User: What surface of Uxt does this minibinder cover?

The target is MSSKSEQKIVKIEHFVNEKLKKDLKLTIDAGDAIYAEISEYLELQHLLEKFLEMGINGEDGMNTMVDMGCNFYVKARVPNFVKIYVDIGMGFHLEMTHDEALDYIKERTQLLNERAEVFRKKSFEIKAKIKVCLEGLREIQSLDVDERPEFRDVFS

The starting binder is DRVAILRLTLDKETGEITAVPPGYDGPYDIASVQRDDDGTLQFFDDDGNLIYELDPEDAEELIEILRRFPSVPIIWTRPPSARPGRRIRLDD

Here is the predicted structure of the unmutated complex.
Amino acid sequence: MSSKSEQKIVKIEHFVNEKLKKDLKLTIDAGDAIYAEISEYLELQHLLEKFLEMGINGEDGMNTMVDMGCNFYVKARVPNFVKIYVDIGMGFHLEMTHDEALDYIKERTQLLNERAEVFRKKSFEIKAKIKVCLEGLREIQSLDVDERPEFRDVFS
Amino acid sequence: DRVAILRLTLDKETGEITAVPPGYDGPYDIASVQRDDDGTLQFFDDDGNLIYELDPEDAEELIEILRRFPSVPIIWTRPPSARPGRRIRLDD
Repeated sequence: MSSKSEQKIVKIEHFVNEKLKKDLKLTIDAGDAIYAEISEYLELQHLLEKFLEMGINGEDGMNTMVDMGCNFYVKARVPNFVKIYVDIGMGFHLEMTHDEALDYIKERTQLLNERAEVFRKKSFEIKAKIKVCLEGLREIQSLDVDERPEFRDVFS
Repeated sequence: DRVAILRLTLDKETGEITAVPPGYDGPYDIASVQRDDDGTLQFFDDDGNLIYELDPEDAEELIEILRRFPSVPIIWTRPPSARPGRRIRLDD
């Protein structure tokens, strides 16, 4: 293997492993975090839709069990939940009626899906760059190993 | 464990955001909100100390939410430093 071919291989491998694969991981992780957030909102949506179906508007309150985090629960009475506090990000929970929360979730998940699509498209682009780099490495290594003269695709 | 309960009100004519305490105290009260020239929202306590900031992108998002909702009580907690899907930027 020539010294120039070895230098090119090392350079390409370094770019793939130290830049592209790391960028890909960051991009995938960002998208996954957005989908996790969407999933949490969809769980709330399903709960509120079930309340609506059952005619539960929160005026009569509820009795529930609260997990105290130390392997025990306590009984609690929620006297009224006509309005609830919904996580809007940025460290805030906003007081909303059930209908306002349903409208907010619809709009919020639409926005989150749009943001997730950006990361999905970027991850596809990075995967394509990795594929091109790996095919280029295969061509260089195939040329160096093969003793017979063959046409080689030379990328410029 | 910092928690504040407050009401944020948007003046639709001026775009000004004001914070109104809900009538009882948590460990920290946000007393005022200012928007600087670059669009950053700055949150101050009773003593005038800066205790929280939103960058311009997050500030605009909060303003759009406040346009959709009337003046409402808000629970504020000290947030994580970043939400991954909103704050991760890839160089190049």

Expert: It covers a pair of target strands, the turn between them and parts of the nearby helices. The binder's strand from Val72 to Thr77 pairs with the target backbone at Gly91, His93 and Glu95. Its helix lies over target Ile88, Met90 and Tyr104, and a long loop near its C-terminus reaches Leu26, Ala30 and Glu37. All structures and binding effects here are computed estimates that no experiment has tested.

User: What does Ile88Val do in the binder's long loop?

Expert: Predicted binding stays about the same. Binder Ile88 rests against target Ala30, and the shorter valine loses that contact. Binder Glu61 also loses its salt bridge to target Arg115. Neither seems essential, and the starting design remains the running best.

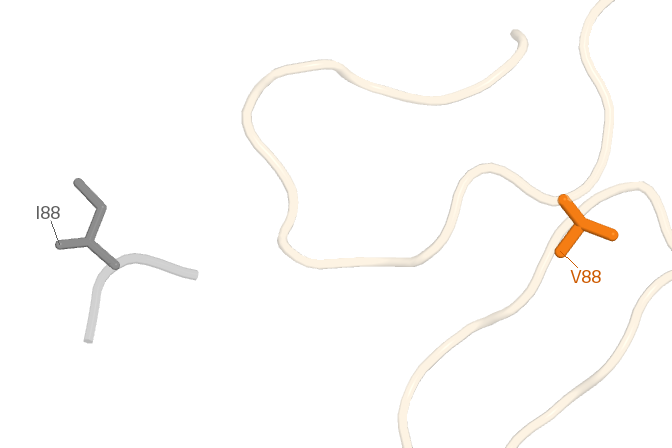
Ile88Val is shown with the old binder overlaid on the new pose, the old side chain gray and the new orange; target residues, blue in close-ups, are too distant to appear. Only one of the repeated predictions is pictured each time, with dashes for its possible hydrogen bonds; only those that persist from model to model count as bonds in the text.

User: And Arg86Lys + Leu90Gln, in the same loop?

Expert: The pair makes no appreciable difference to predicted binding and is not kept. Binder Arg86 sits near the like charges of target Arg108 and Arg115, while Leu90 touches target Leu26 and Lys122. The pose shifts, and neither replacement holds a contact. Relief from repulsion might offset lost packing, or both positions may matter little.

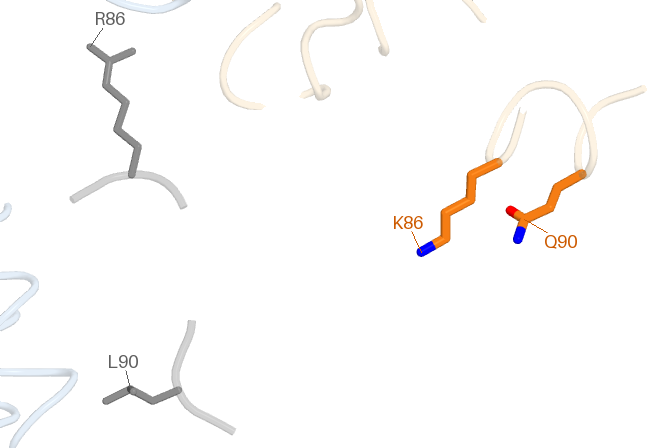
Arg86Lys + Leu90Gln is shown with the old binder overlaid on the new pose and no target residue in range.

User: How does Phe69Tyr + Gly85Val fare?

Expert: It comes out roughly level in the predictions, so the running best stands. Just past the binder's helix, Phe69 lies against target Leu94, Met96, Glu100 and Tyr104. In a shifted pose, tyrosine keeps all but Met96, suggesting that the site tolerates either ring. Loop residue Gly85 only grazes target Ala30, and valine grazes Asp67 instead.

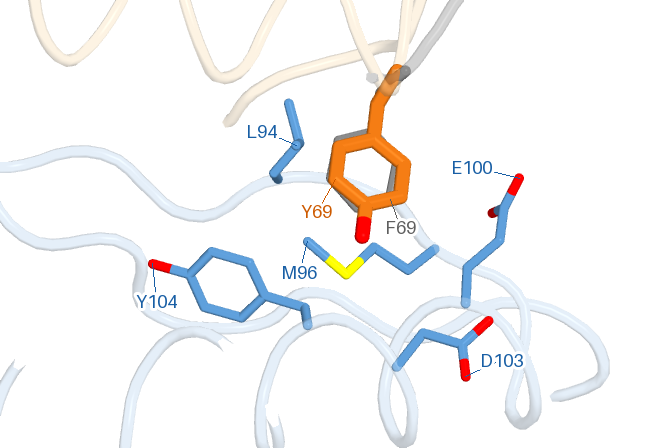
Phe69Tyr is shown with target Leu94, Met96, Glu100, Asp103 and Tyr104.

User: What about Pro73Asn, in the pairing strand?

Expert: This is a predicted gain, and the variant becomes the running best. Proline packs against target Tyr85 and Glu95 and makes a backbone hydrogen bond with Glu95. Asparagine keeps the Glu95 contacts and adds another hydrogen bond to that residue. Its polar amide plausibly suits an acidic neighbor well enough to outweigh losing both the Tyr85 contact and binder Phe69's contact with target Tyr104.

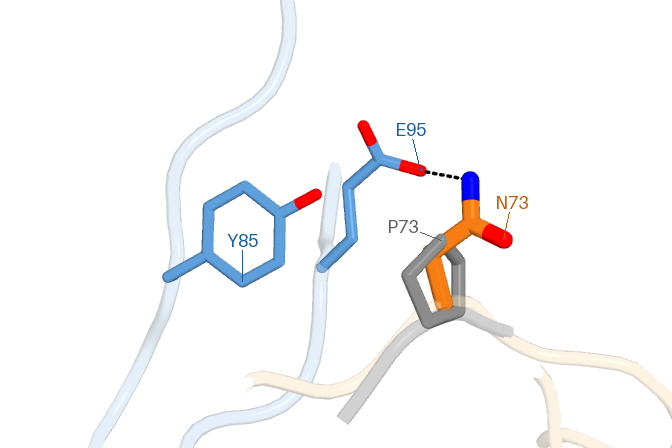
Pro73Asn is shown beside target Tyr85 and Glu95.

User: What follows from Leu54Ile, in another binder strand?

Expert: A predicted loss follows, so Leu54 stays. Leucine sits against target Met90, while isoleucine touches both Met90 and Phe92. The added contact evidently does not ensure a better fit, and branching next to the backbone may be awkward here.

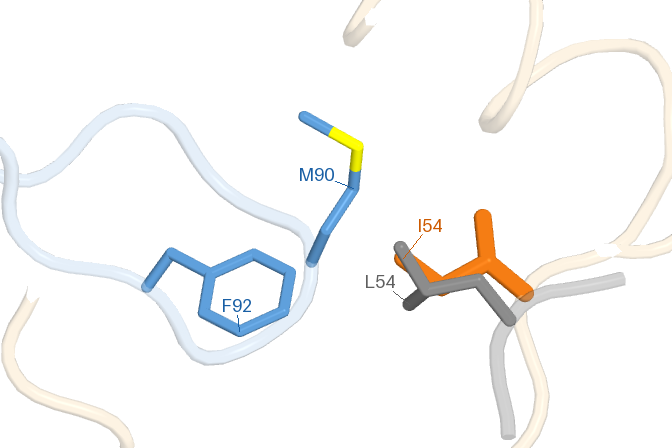
Leu54Ile is shown with target Met90 and Phe92.

User: And the same swap in the helix, Leu62Ile?

Expert: The predicted loss is large, and the mutation is dropped. In the running best, Leu62 meets target Met90 and Phe92, and so does isoleucine, so the contacts do not explain it. Isoleucine's branch near the backbone is less favorable in helices and may disturb the local packing.

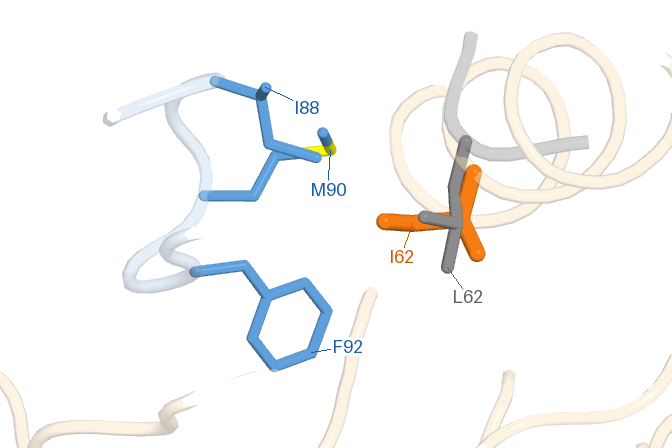
Leu62Ile is shown with target Ile88, Met90 and Phe92.

User: What does Ile74Leu do in the pairing strand?

Expert: It leaves predicted binding essentially unchanged and is not adopted. Both side chains lie against target Phe92 and Leu94. This hydrophobic patch appears to accept more than one aliphatic shape.

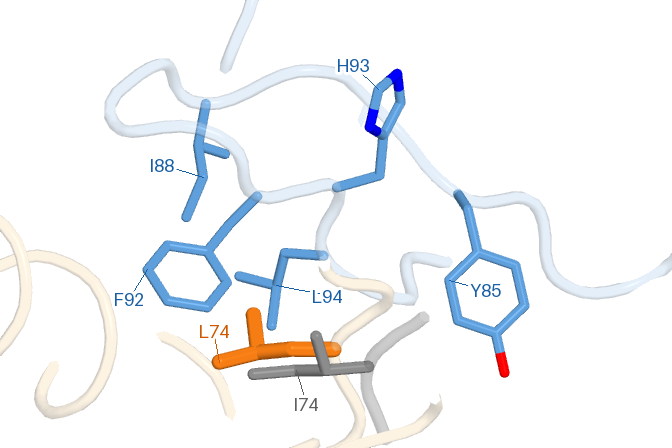
Ile74Leu is shown among target Tyr85, Ile88, Phe92, His93 and Leu94.

User: How about Leu62Met + Gly85Leu?

Expert: Together they give a predicted loss, and neither is kept. Methionine reaches target Met90 and Phe92 just as leucine does, and binder position 85 has no lasting contact before or after. A more flexible side chain in the helix or a less flexible loop backbone could be responsible, but the pair does not separate them.

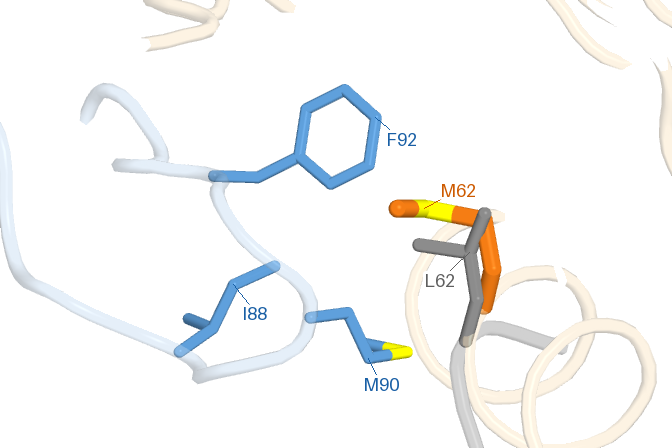
Leu62Met is shown with target Ile88, Met90 and Phe92.

User: What happens with Phe69Val?

Expert: The models show a loss against the running best, so Phe69 stays. Its ring spans target Leu94, Met96 and Glu100, whereas valine no longer reaches Glu100. Binder Leu54, Ile65 and Arg68 pick up packing with target Phe92, Tyr104 and Glu107 respectively, without making up the difference. Given the tolerance for tyrosine, this site probably favors a broad aromatic side chain.

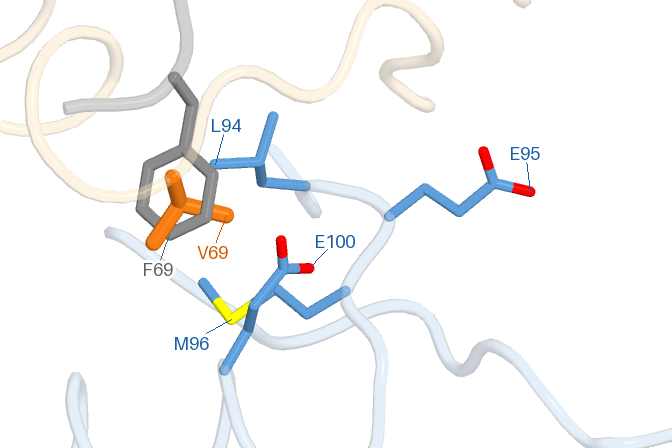
Phe69Val is shown with target Leu94, Glu95, Met96 and Glu100.

User: And Asp92Glu, at the binder's C-terminus?

Expert: No real change is predicted, and it is not carried forward. Neither acidic residue stays in contact with the target. Binder Arg86 gains a salt bridge to target Glu40, with no evident net benefit.

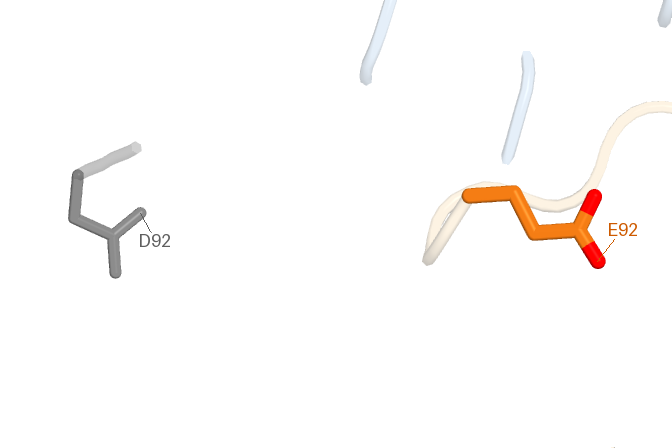
Asp92Glu is shown with the old binder overlaid on the new pose and no target residue nearby.

User: What comes of Arg86Tyr in the long loop?

Expert: The result is a predicted loss, so arginine stays. In the running best, Arg86 leans on target Met90. Tyrosine finds no stable partner and the pose moves, although binder Asn73 gains contact with target Tyr85. Lysine also lacked a partner in its paired variant without a penalty, so a positive charge or a flexible side chain may matter more than that particular contact.

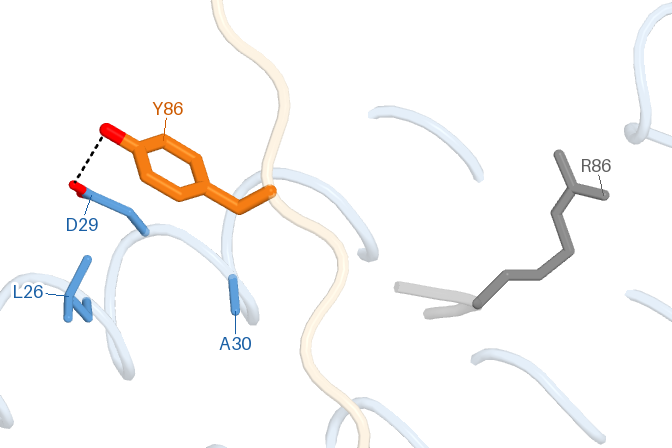
Arg86Tyr is shown near target Leu26, Asp29 and Ala30, with the old binder overlaid on the new pose.

User: How does Leu54Val + Leu90Asn compare?

Expert: It registers a predicted loss and is set aside. Binder position 54 trades target Met90 for Phe92, and position 90 loses its contact with target Leu26. Valine branches near the backbone as isoleucine does, which fits a preference for leucine at 54, though either mutation could contribute.

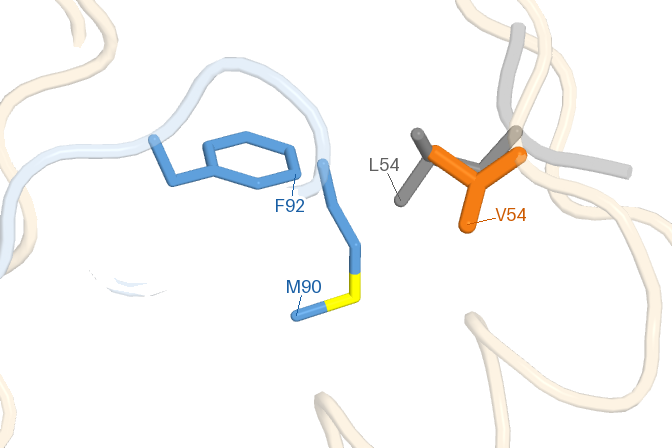
Leu54Val is shown with target Met90 and Phe92.

User: What about Arg68Lys, in the helix?

Expert: Lysine brings a predicted gain and joins Asn73 in the new running best. Both basic residues form a salt bridge with target Glu107. The pose shifts, however, and binder Ile65 regains contact with target Tyr104. The slimmer lysine may let the helix settle better while preserving the charge pair.

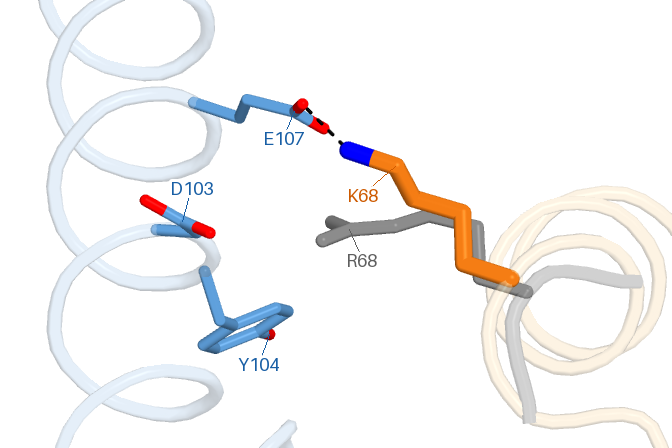
Arg68Lys is shown with target Asp103, Tyr104 and Glu107.

User: And Pro79Phe + Leu90Met, both in the long loop?

Expert: This variant shows a predicted loss and is not kept. Neither binder position has a persistent target contact in the running best or the variant, so direct contacts offer no explanation. The pose shifts, perhaps because removing proline changes the loop's shape, but the two effects cannot be told apart.

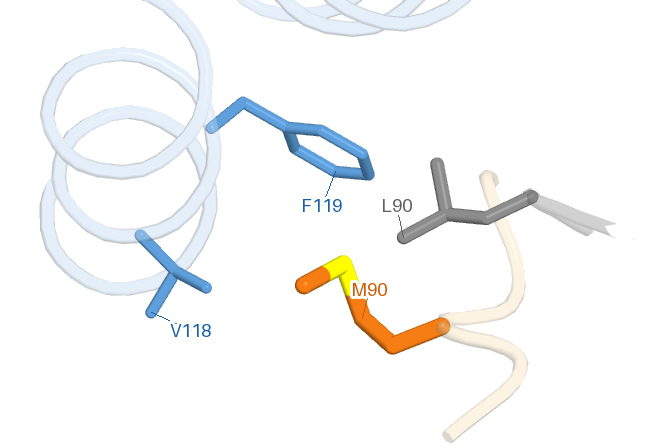
Leu90Met is shown near target Val118 and Phe119, with the old binder overlaid on the new pose.

User: What does Thr40Arg do in the binder's sheet?

Expert: Predicted binding holds about steady, and the running best is unchanged. The pose shifts, but neither threonine nor arginine engages the target consistently, so the added charge has no apparent partner there.

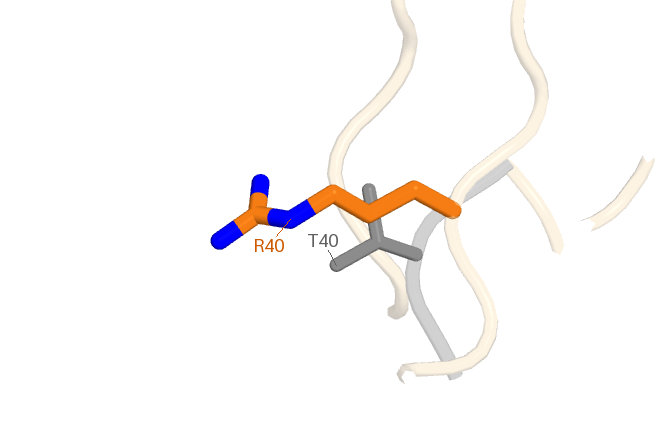
Thr40Arg is shown with no target residue close enough to draw.

User: How does Leu62Phe + Ile74Val turn out?

Expert: The pair yields a predicted gain and becomes the running best. In the preceding best, binder Leu62 touches only target Met90, while phenylalanine reaches Ile88, Met90 and Phe92. Valine at 74 retains isoleucine's contacts with target Phe92 and Leu94. The flat ring may fill this hydrophobic site better than the aliphatic options, possibly with valine making room, but neither mutation is tested alone.

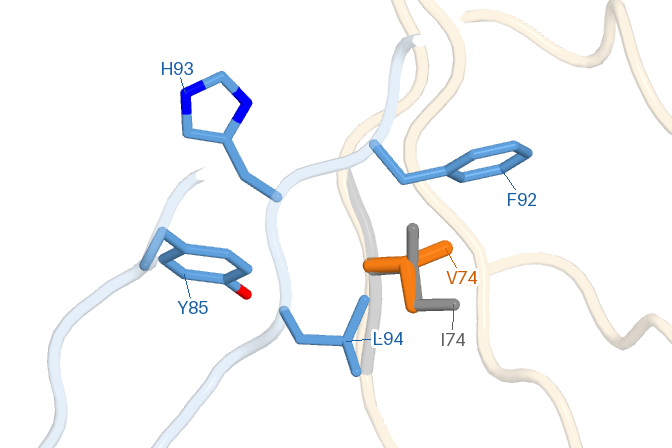
Ile74Val is shown with target Tyr85, Phe92, His93 and Leu94.

User: Which design is best overall?

Expert: It is the one carrying Leu62Phe + Arg68Lys + Pro73Asn + Ile74Val, with a large predicted gain over the start and a confidently modeled interface.

Its sequence is DRVAILRLTLDKETGEITAVPPGYDGPYDIASVQRDDDGTLQFFDDDGNLIYELDPEDAEEFIEILRKFPSVNVIWTRPPSARPGRRIRLDD

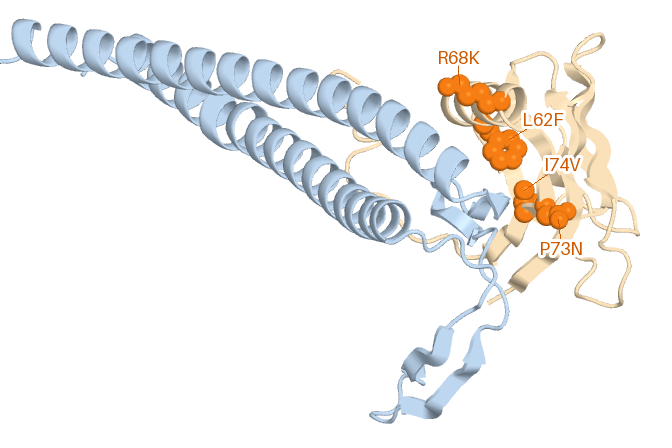
The whole final complex is shown with the target pale blue, the binder pale orange and the side chains that differ from the start as orange spheres.

User: What does this target want from a binder?

Expert: The predictions favor hydrophobic cover over target Ile88, Met90, Phe92 and Leu94, beside a strand paired with Gly91, His93 and Glu95. On the binder, that means leucine at 54, an aromatic ring at 69, and phenylalanine at 62 together with valine at 74. Binder Phe43, Tyr52 and Trp76 also surround target Phe92, and Ile65 covers Ile88, though these positions are never varied.

Around that core, the models favor polar partners: asparagine at binder position 73 for target Glu95, and lysine at 68 for Glu107. Binder Glu61 pairs with target Arg108 and Arg115, and binder Arg83 with target Glu37 and Asp87, although their contributions are untested.

The predictions argue against side chains that branch next to the backbone at binder position 54, valine at 69, tyrosine at 86 and especially isoleucine at 62. They show no benefit from the mutations tried in the long loop and tail, and favor a close fit around the target's strands and turn.